A protein surface that sets small hydrophobic side chains among charged ones poses a double problem: a partner must cover the nonpolar patch without stranding the charges around it. The site considered here, on a SWIM-type domain-containing protein from Halobacteria, was of this kind, with strands bearing valine, alanine and leucine alongside arginines and acidic residues. The binder was a nanobody of 121 residues.

Target sequence: MAITQSTDVQDDVDGRDRRALREPMVVVQAAPQLYVVYSGEFDRYRVDLEYPPSCECDDWHYRQPDGGCKHARRVLFTIGRREIPDVAGIDPTLPAQRKRMDE

Starting nanobody: QVQLQESGGGLVQPGGSLRLSCAASGRIYSTSIMSWFRQAPGKEREFVATAGWNGGSTFYADSVQGRFTVSRDNAKNTVYLQMNSLKPEDTAVYYCAIDQVSRRGPSYDYWGQGTQVTVSS

Here is the predicted structure of the unmutated complex.
């Protein structure tokens, strides 16, 4: 099968980035570099961006994915350290929080 | 050990206002996050509003956006919920919660006993 390059930016987005952009999540800052992500039925995940970075979720605990779990990526998108791509279906809470949150 | 005490609930007519307070006592972390939840009869508990560090991390459920305002007085370890333009659908027990977030070691969450808000003619 030939490799077909997508012309839609959405097709090139990493799966964890996609979930971080589209799933309903609320990011709340607890201290410099320390955040809590509320997702689903208000499940709570601590995301610490200090070295070494960490998250309380199972994906981080068991897999330590390069670039972070979806919660860490959501924090990075929200605080402006990761550029939000021009894709459809972005959870509207994300850009709303980005306007209100400073590093 | 942390204890939370809500107050300010009661009976109010549609369109009215109430102000809820939640005072936290005990060892309160500077990294704490204080939130409001509610539970109506026969329904699951739902998020209402949260106030995070430095007051800049406020967030509201869609159903209350524009009508409710959360604020926090860190000197008193107290979070407030100003509820305006109340509707019968806002009838619920309102709970205060605090997330004691730590960079190293466990985080703890604590919940108040709840205060009843009833919006009815």
């Amino acid at each position: 099968m030939a490799i077909t390059q997508s012309t839609d930016v959405q097709d090139d987005v990493d799966g964890r980035d996609r979930r971080a952009l589209r799933e309903p999540m609320v990011v709340v800052q607890a201290a410099p570099q320390l955040y809590v992500v509320y997702s689903g039925e208000f499940d709570r995940y601590r995301v610490d961006l200090e070295y070494p970075p960490s998250c309380e979720c199972d994906d981080w605990h068991y897999r330590q994915p390069d670039g972070g779990c979806k919660h860490a990526r959501r924090v990075l998108f929200t605080i402006g350290r990761r550029e939000i791509p021009d894709v459809a279906g972005i959870d509207p809470t994300l850009p709303a929080q980005r306007k209100r949150m400073d590093e | 050990q942390v204890q939370l005490q809500e107050s300010g609930g009661g009976l109010v007519q549609p369109g009215g206002s109430l102000r809820l307070s939640c005072a936290a006592s005990g060892r309160i972390y500077s990294t704490s996050i204080m939130s409001w939840f509610r539970q109506a009869p026969g329904k699951e508990r739902e998020f209402v509003a949260t106030a995070g560090w430095n007051g800049g991390s406020t967030f509201y459920a869609d159903s209350v956006q524009g009508r409710f305002t959360v604020s926090r007085d860190n000197a008193k370890n107290t979070v407030y919920l100003q509820m305006n333009s109340l509707k019968p659908e806002d009838t619920a027990v309102y709970y205060c919660a605090i997330d004691q977030v730590s960079r190293r070691g466990p985080s703890y969450d604590y919940w108040g006993q709840g205060t009843q808000v009833t919006v009815s003619s």

All structures and all changes in binding came from computation, not experiment. Residues are numbered sequentially along each chain, not by an antibody scheme. Each step made replacements in the parent sequence, meaning the best nanobody so far.

The first step changed Thr31 to Ser, Gly52 to Ser and Ser102 to Pro. Thr31 had rested on the target's Ala30 and Leu34, Gly52 had grazed its Val28 and Gln29, and the backbone of Ser102 had hydrogen-bonded to its Arg46. The variant ranked far lower. No reliable binding mode emerged, so there were no contacts to explain why.

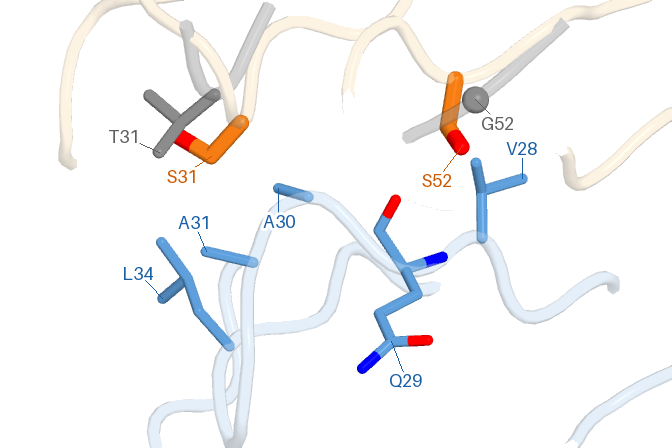
Thr31 to Ser and Gly52 to Ser, laid onto the parent's pose near target Gln29, Ala30 and Leu34, with old side chains gray, new ones orange and target residues blue. Only one of the repeated predictions is pictured each time, with dashes for its possible hydrogen bonds; only those that persist from model to model count as bonds in the text.

Next came Gly52 to Pro, beside target Val28 and Gln29, and Gly105 to Thr, whose backbone had bonded to target Arg46. The ranking was essentially unchanged, and the parent stayed. Both positions kept their contacts. The binder's Ser107 gained hydrogen bonds to target Glu56 while its Trp53 lost a backbone bond to target Gln29, changes that may have offset each other.

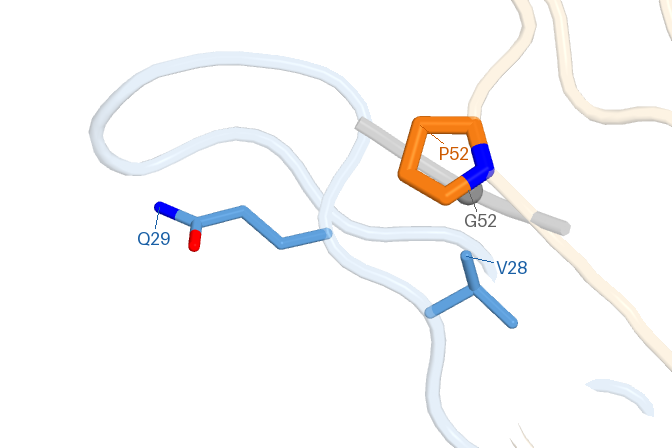
Gly52 to Pro, with target Val28 and Gln29.

The third step paired Gly52 to Phe with Ser57 to Gly. The glycine had skimmed target Val28 and Gln29, and the serine had bonded to that glutamine's backbone. This design underperformed badly in silico and had no dependable pose. Crowding by the ring or loss of the hydroxyl could have been responsible.

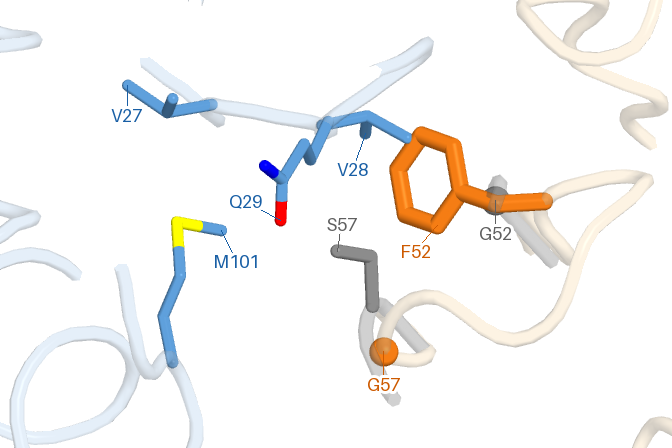
Gly52 to Phe and Ser57 to Gly, laid onto the parent's pose near target Val28 and Gln29.

Ile33 to Met, Gly52 to Ser and Phe59 to Leu followed. Ile33 had packed against target Val28, Ala30 and Val36, Phe59 against target Val26, Thr93 and Gln97, and Gly52 only lightly against the strand. The result ranked lower. In a shifted pose, Met33 retained only Val28, Leu59 only Val26, and Ser52 no stable contact. Hydrophobicity alone was apparently no substitute for shape.

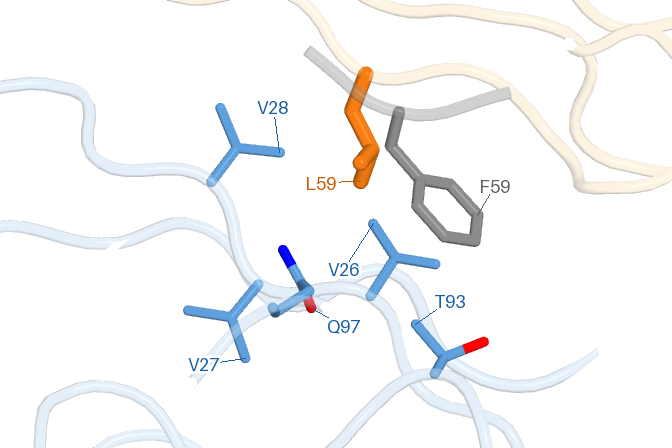
Phe59 to Leu, with target Val26, Thr93 and Gln97.

The fifth step combined Ile33 to His, Asp99 to Trp and Ser107 to Arg. Ile33 had covered the nonpolar patch, Asp99 had made a hydrogen bond to target Tyr38 and a salt bridge to target Arg44, and Ser107 had brushed target Arg46 and Glu56. The variant ranked far below the parent, with no credible placement. Removing a carboxylate and adding a cation near the target's arginines plausibly hurt, as might a polar ring on the patch.

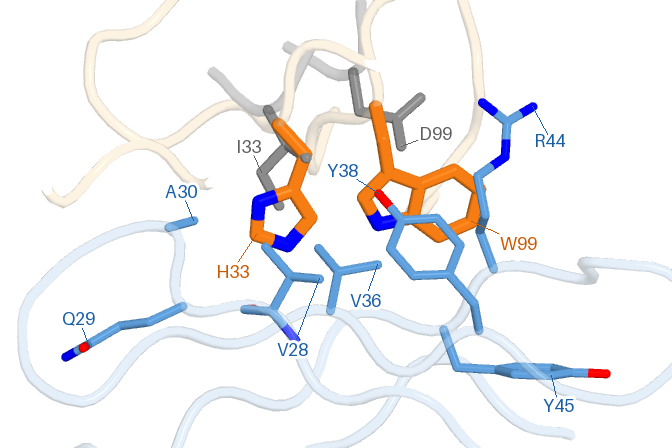
Ile33 to His and Asp99 to Trp, laid onto the parent's pose near target Val28, Val36, Tyr38 and Arg44.

Gly52 to Ser was then tried with Val101 to Ile. The glycine had lain loosely by target Val28 and Gln29, and the valine against target Ala30, Leu34, Val36 and Arg46. This pair outperformed the parent in silico and was carried forward. Ser52 packed on Gln29, and Ile101 kept the valine's partners. Both added a little volume and may have tightened the fit, though their shares could not be separated.

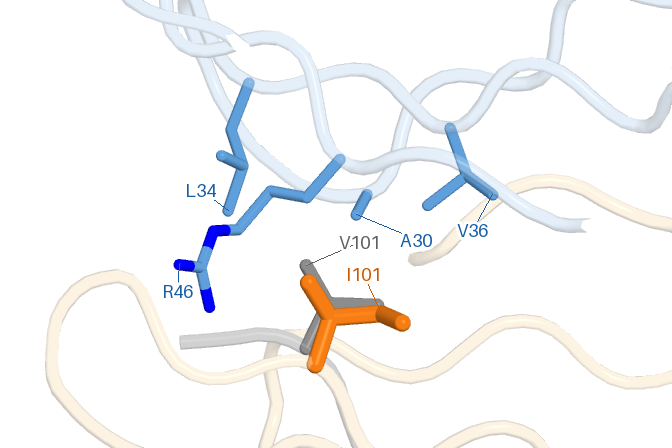
Val101 to Ile, with target Ala30, Leu34, Val36 and Arg46.

The seventh step made Thr31 to Leu and Trp53 to Gly. Thr31 had leaned on target Leu34, while Trp53 had lain along the target from Gln29 to Pro32 and formed a backbone-to-backbone hydrogen bond with Gln29. The design ranked lower. The pose moved, Gly53 held no lasting contact and Leu31 touched only lightly. A new bond from the binder's Ser52 to target Gln29 apparently could not make up for the missing indole.

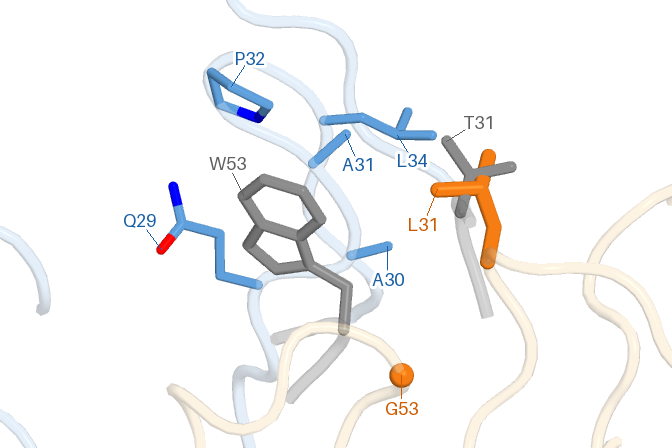
Thr31 to Leu and Trp53 to Gly, with target Gln29 to Pro32 and Leu34.

Thr31 to Ser and Ser102 to Pro returned alongside Asp109 to Leu. The old residues had, respectively, packed on target Leu34, bonded through the backbone to target Arg46 and formed a salt bridge with target Arg44. The variant ranked higher and became the parent. Ser31 and Leu109 made only glancing contacts, while Pro102 preserved the backbone bond and perhaps stiffened CDR3. The contacts did not explain the gain. The parent now held every replacement from the first step, so their effect evidently depended on context.

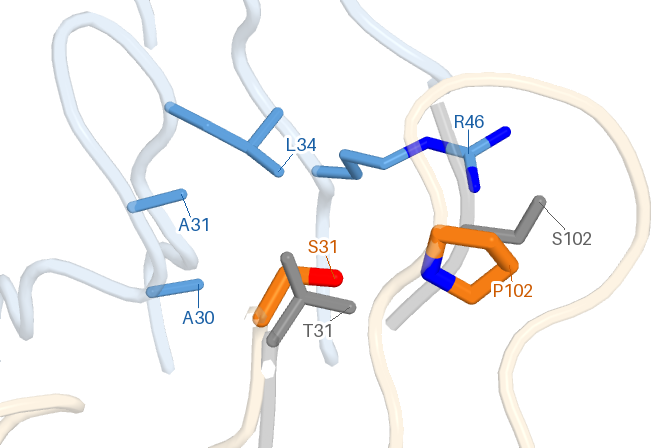
Thr31 to Ser and Ser102 to Pro, with target Ala30, Ala31, Leu34 and Arg46.

The ninth step introduced Ser57 to Asn and Arg104 to Lys. By then Ser57 had no persistent contact, and Arg104 merely grazed target Arg46. The variant ranked level with the parent and was not kept. Asn57 just reached target Val27 and Met101, and Lys104 behaved like the arginine, suggesting that both positions were peripheral.

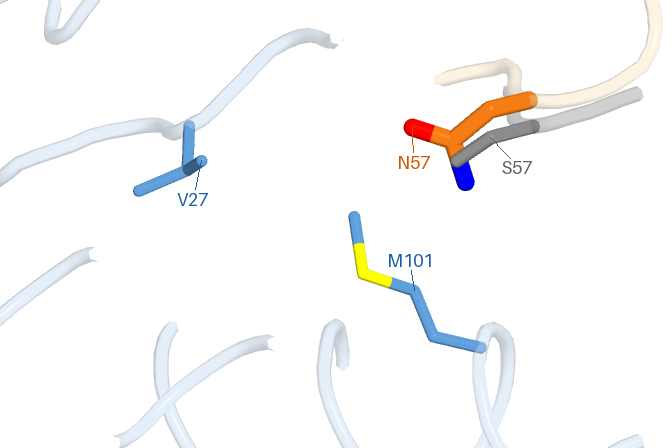
Ser57 to Asn, with target Val27 and Met101.

Asp99 to Glu was next joined to Ile101 to Gln. The aspartate had engaged target Tyr38 and Arg44, and the isoleucine target Ala30, Leu34, Val36 and Arg46. A much lower ranking followed, without a trustworthy pose. The longer acid may have misplaced its charge, or the amide may have been costly to bury against nonpolar groups.

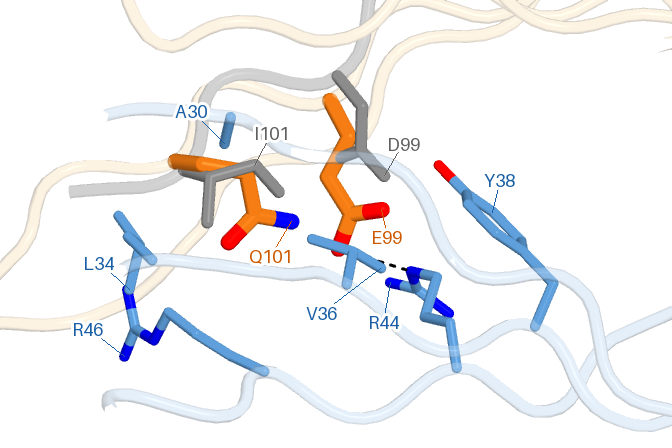
Asp99 to Glu and Ile101 to Gln, with target Leu34, Val36, Tyr38 and Arg44.

The eleventh step took Ile101 to Thr, on that same patch, and Pro102 to Leu, at the backbone bond to target Arg46. It underperformed by a wide margin in silico. Thr101 bonded to target Arg44 but let go of target Leu34, and although Leu102 kept its bond, the binder's Trp53 lost its own to target Gln29. Poorer nonpolar cover or a looser loop was a likely cause.

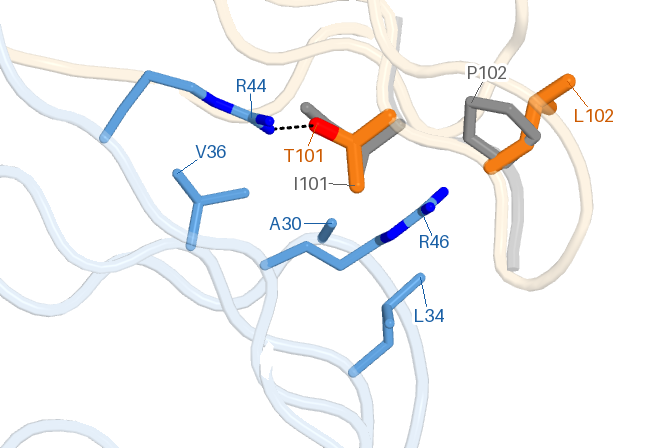
Ile101 to Thr and Pro102 to Leu, with target Leu34, Val36, Arg44 and Arg46.

Ser31 to Thr was then combined with Ile101 to Phe. The serine had skimmed target Ala30, Ala31 and Leu34, and the isoleucine had packed on Ala30, Leu34, Val36 and Arg46. This variant fell far down the ranking. Thr31 regained Leu34, but Phe101 traded Ala30 and Leu34 for target Arg44, and the binder's Trp53 parted from target Gln29. Since Thr31 had served in earlier parents, an ill-fitting ring was the likelier cause.

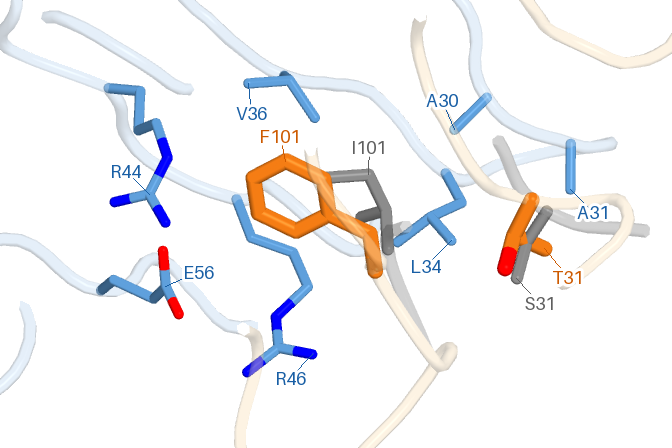
Ser31 to Thr and Ile101 to Phe, with target Ala30, Leu34, Val36, Arg44 and Arg46.

The thirteenth step made Ile33 to Met and Trp53 to Leu. Ile33 now touched target Val28, Gln29, Ala30, Val36 and Tyr38, and Trp53 still spanned target Gln29 to Pro32. The design ranked much lower. Met33 lost Gln29 and Tyr38, and Leu53 made no steady contact. Leucine, like glycine, seemed unable to replace the broad, flat indole.

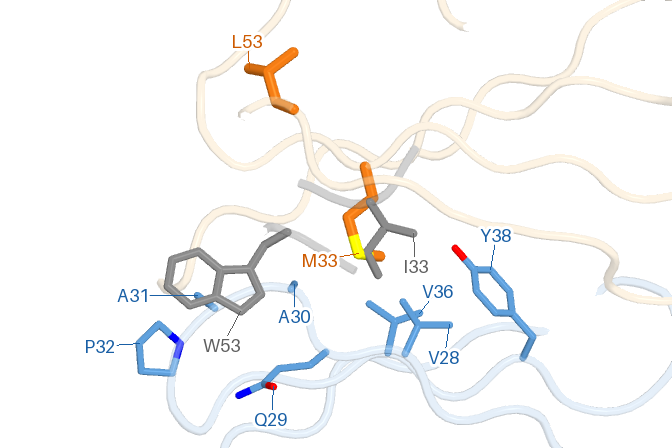
Ile33 to Met and Trp53 to Leu, with target Val28 to Pro32, Val36 and Tyr38.

Ile33 to Asn, on the nonpolar patch, came next with Ser52 to Trp, where the serine had packed on target Gln29. The pair underperformed severely in silico. Asn33 bonded to the backbone of Gln29 but gave up the isoleucine's packing. Trp52 bonded to the backbone of target Ala30 and covered Ala30 to Pro32, seemingly displacing the binder's Trp53. The new hydrogen bonds probably did not repay the lost fit.

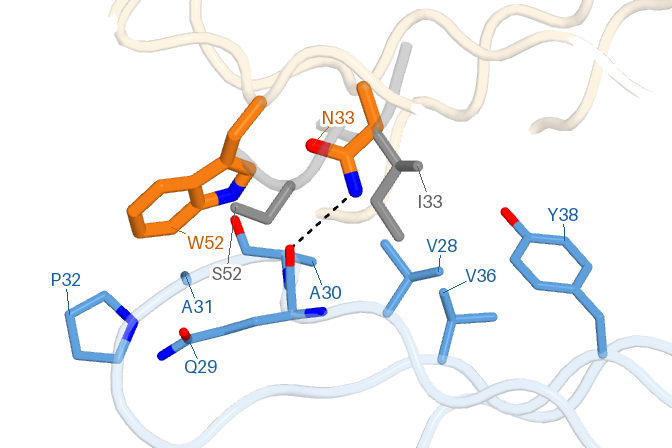
Ile33 to Asn and Ser52 to Trp, with target Val28 to Pro32, Val36 and Tyr38.

The fifteenth step changed Ser31 to Asp, Ser32 to Ala and Arg103 to Gly. Both serines had lain lightly near target Ala30. Arg103 had formed salt bridges with target Asp48 and Glu50, bonded to the backbone of Pro32 and packed on Leu34. The variant ranked far lower. The pose shifted, Asp31 and Ala32 made no stable contact, and Gly103 only brushed target Leu34 and Arg46. Losing the arginine's network was the most plausible cause, though it was not tested alone.

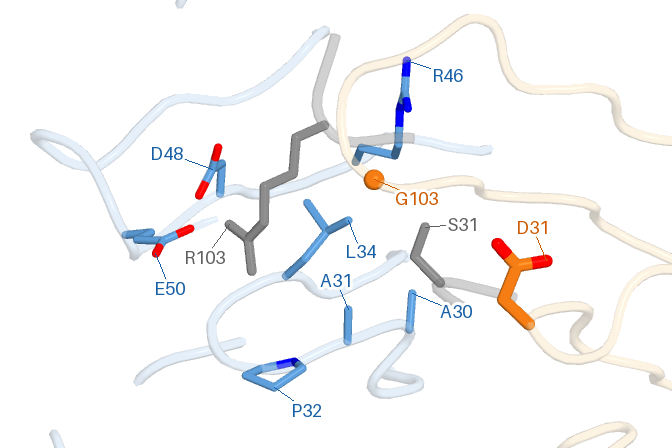
Arg103 to Gly and Ser31 to Asp, with target Pro32, Leu34, Asp48 and Glu50.

Gly56 to Asp and Tyr108 to Glu made up the sixteenth step. The glycine had no regular partner, and the tyrosine had grazed target Arg44. This design ranked higher and was retained. Asp56 stayed clear of the target and Glu108 only grazed Arg44, so direct contacts left the gain unexplained. Longer-range attraction to the target's arginines was one possibility.

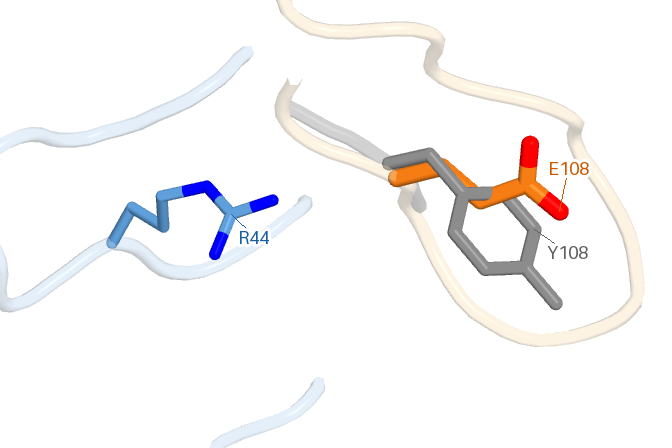
Tyr108 to Glu, with target Arg44.

That design was the best overall, ranking far above the start with a confidently predicted interface. It carried Ser31, Ser52, Asp56, Ile101, Pro102, Glu108 and Leu109.

Final nanobody: QVQLQESGGGLVQPGGSLRLSCAASGRIYSSSIMSWFRQAPGKEREFVATASWNGDSTFYADSVQGRFTVSRDNAKNTVYLQMNSLKPEDTAVYYCAIDQIPRRGPSELYWGQGTQVTVSS

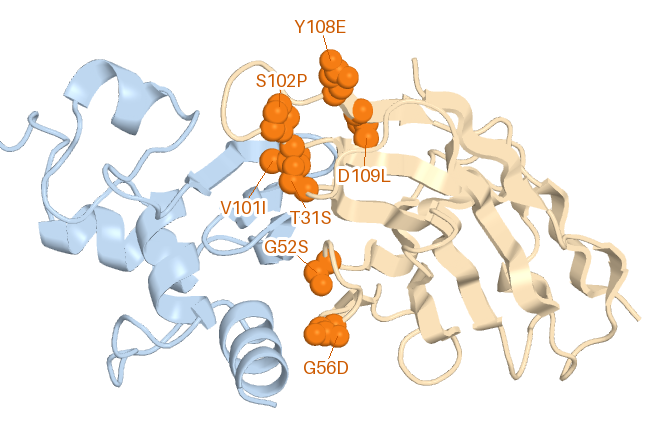
The final complex, with the target pale blue, the binder pale orange and side chains that differ from the start as orange spheres.

For this target, the predictions favored branched aliphatic side chains at binder positions 33 and 101, isoleucine in the best design, over target Val28, Ala30, Leu34 and Val36. They favored aromatics on the flanks, with Trp53 along target Gln29 to Pro32, Phe59 on target Val26, Thr93 and Gln97, and framework Trp111 on target Phe42. Charges were best matched by Asp99 at target Arg44 and Tyr38 and by Arg103 at target Asp48 and Glu50, while the binder's backbone at 102 and 105 held target Arg46. Although replacements were always tested in groups, the predictions argued against polar residues or methionine at 33, polar or aromatic residues at 101, a large ring at 52, and giving up Trp53, Asp99 or Arg103.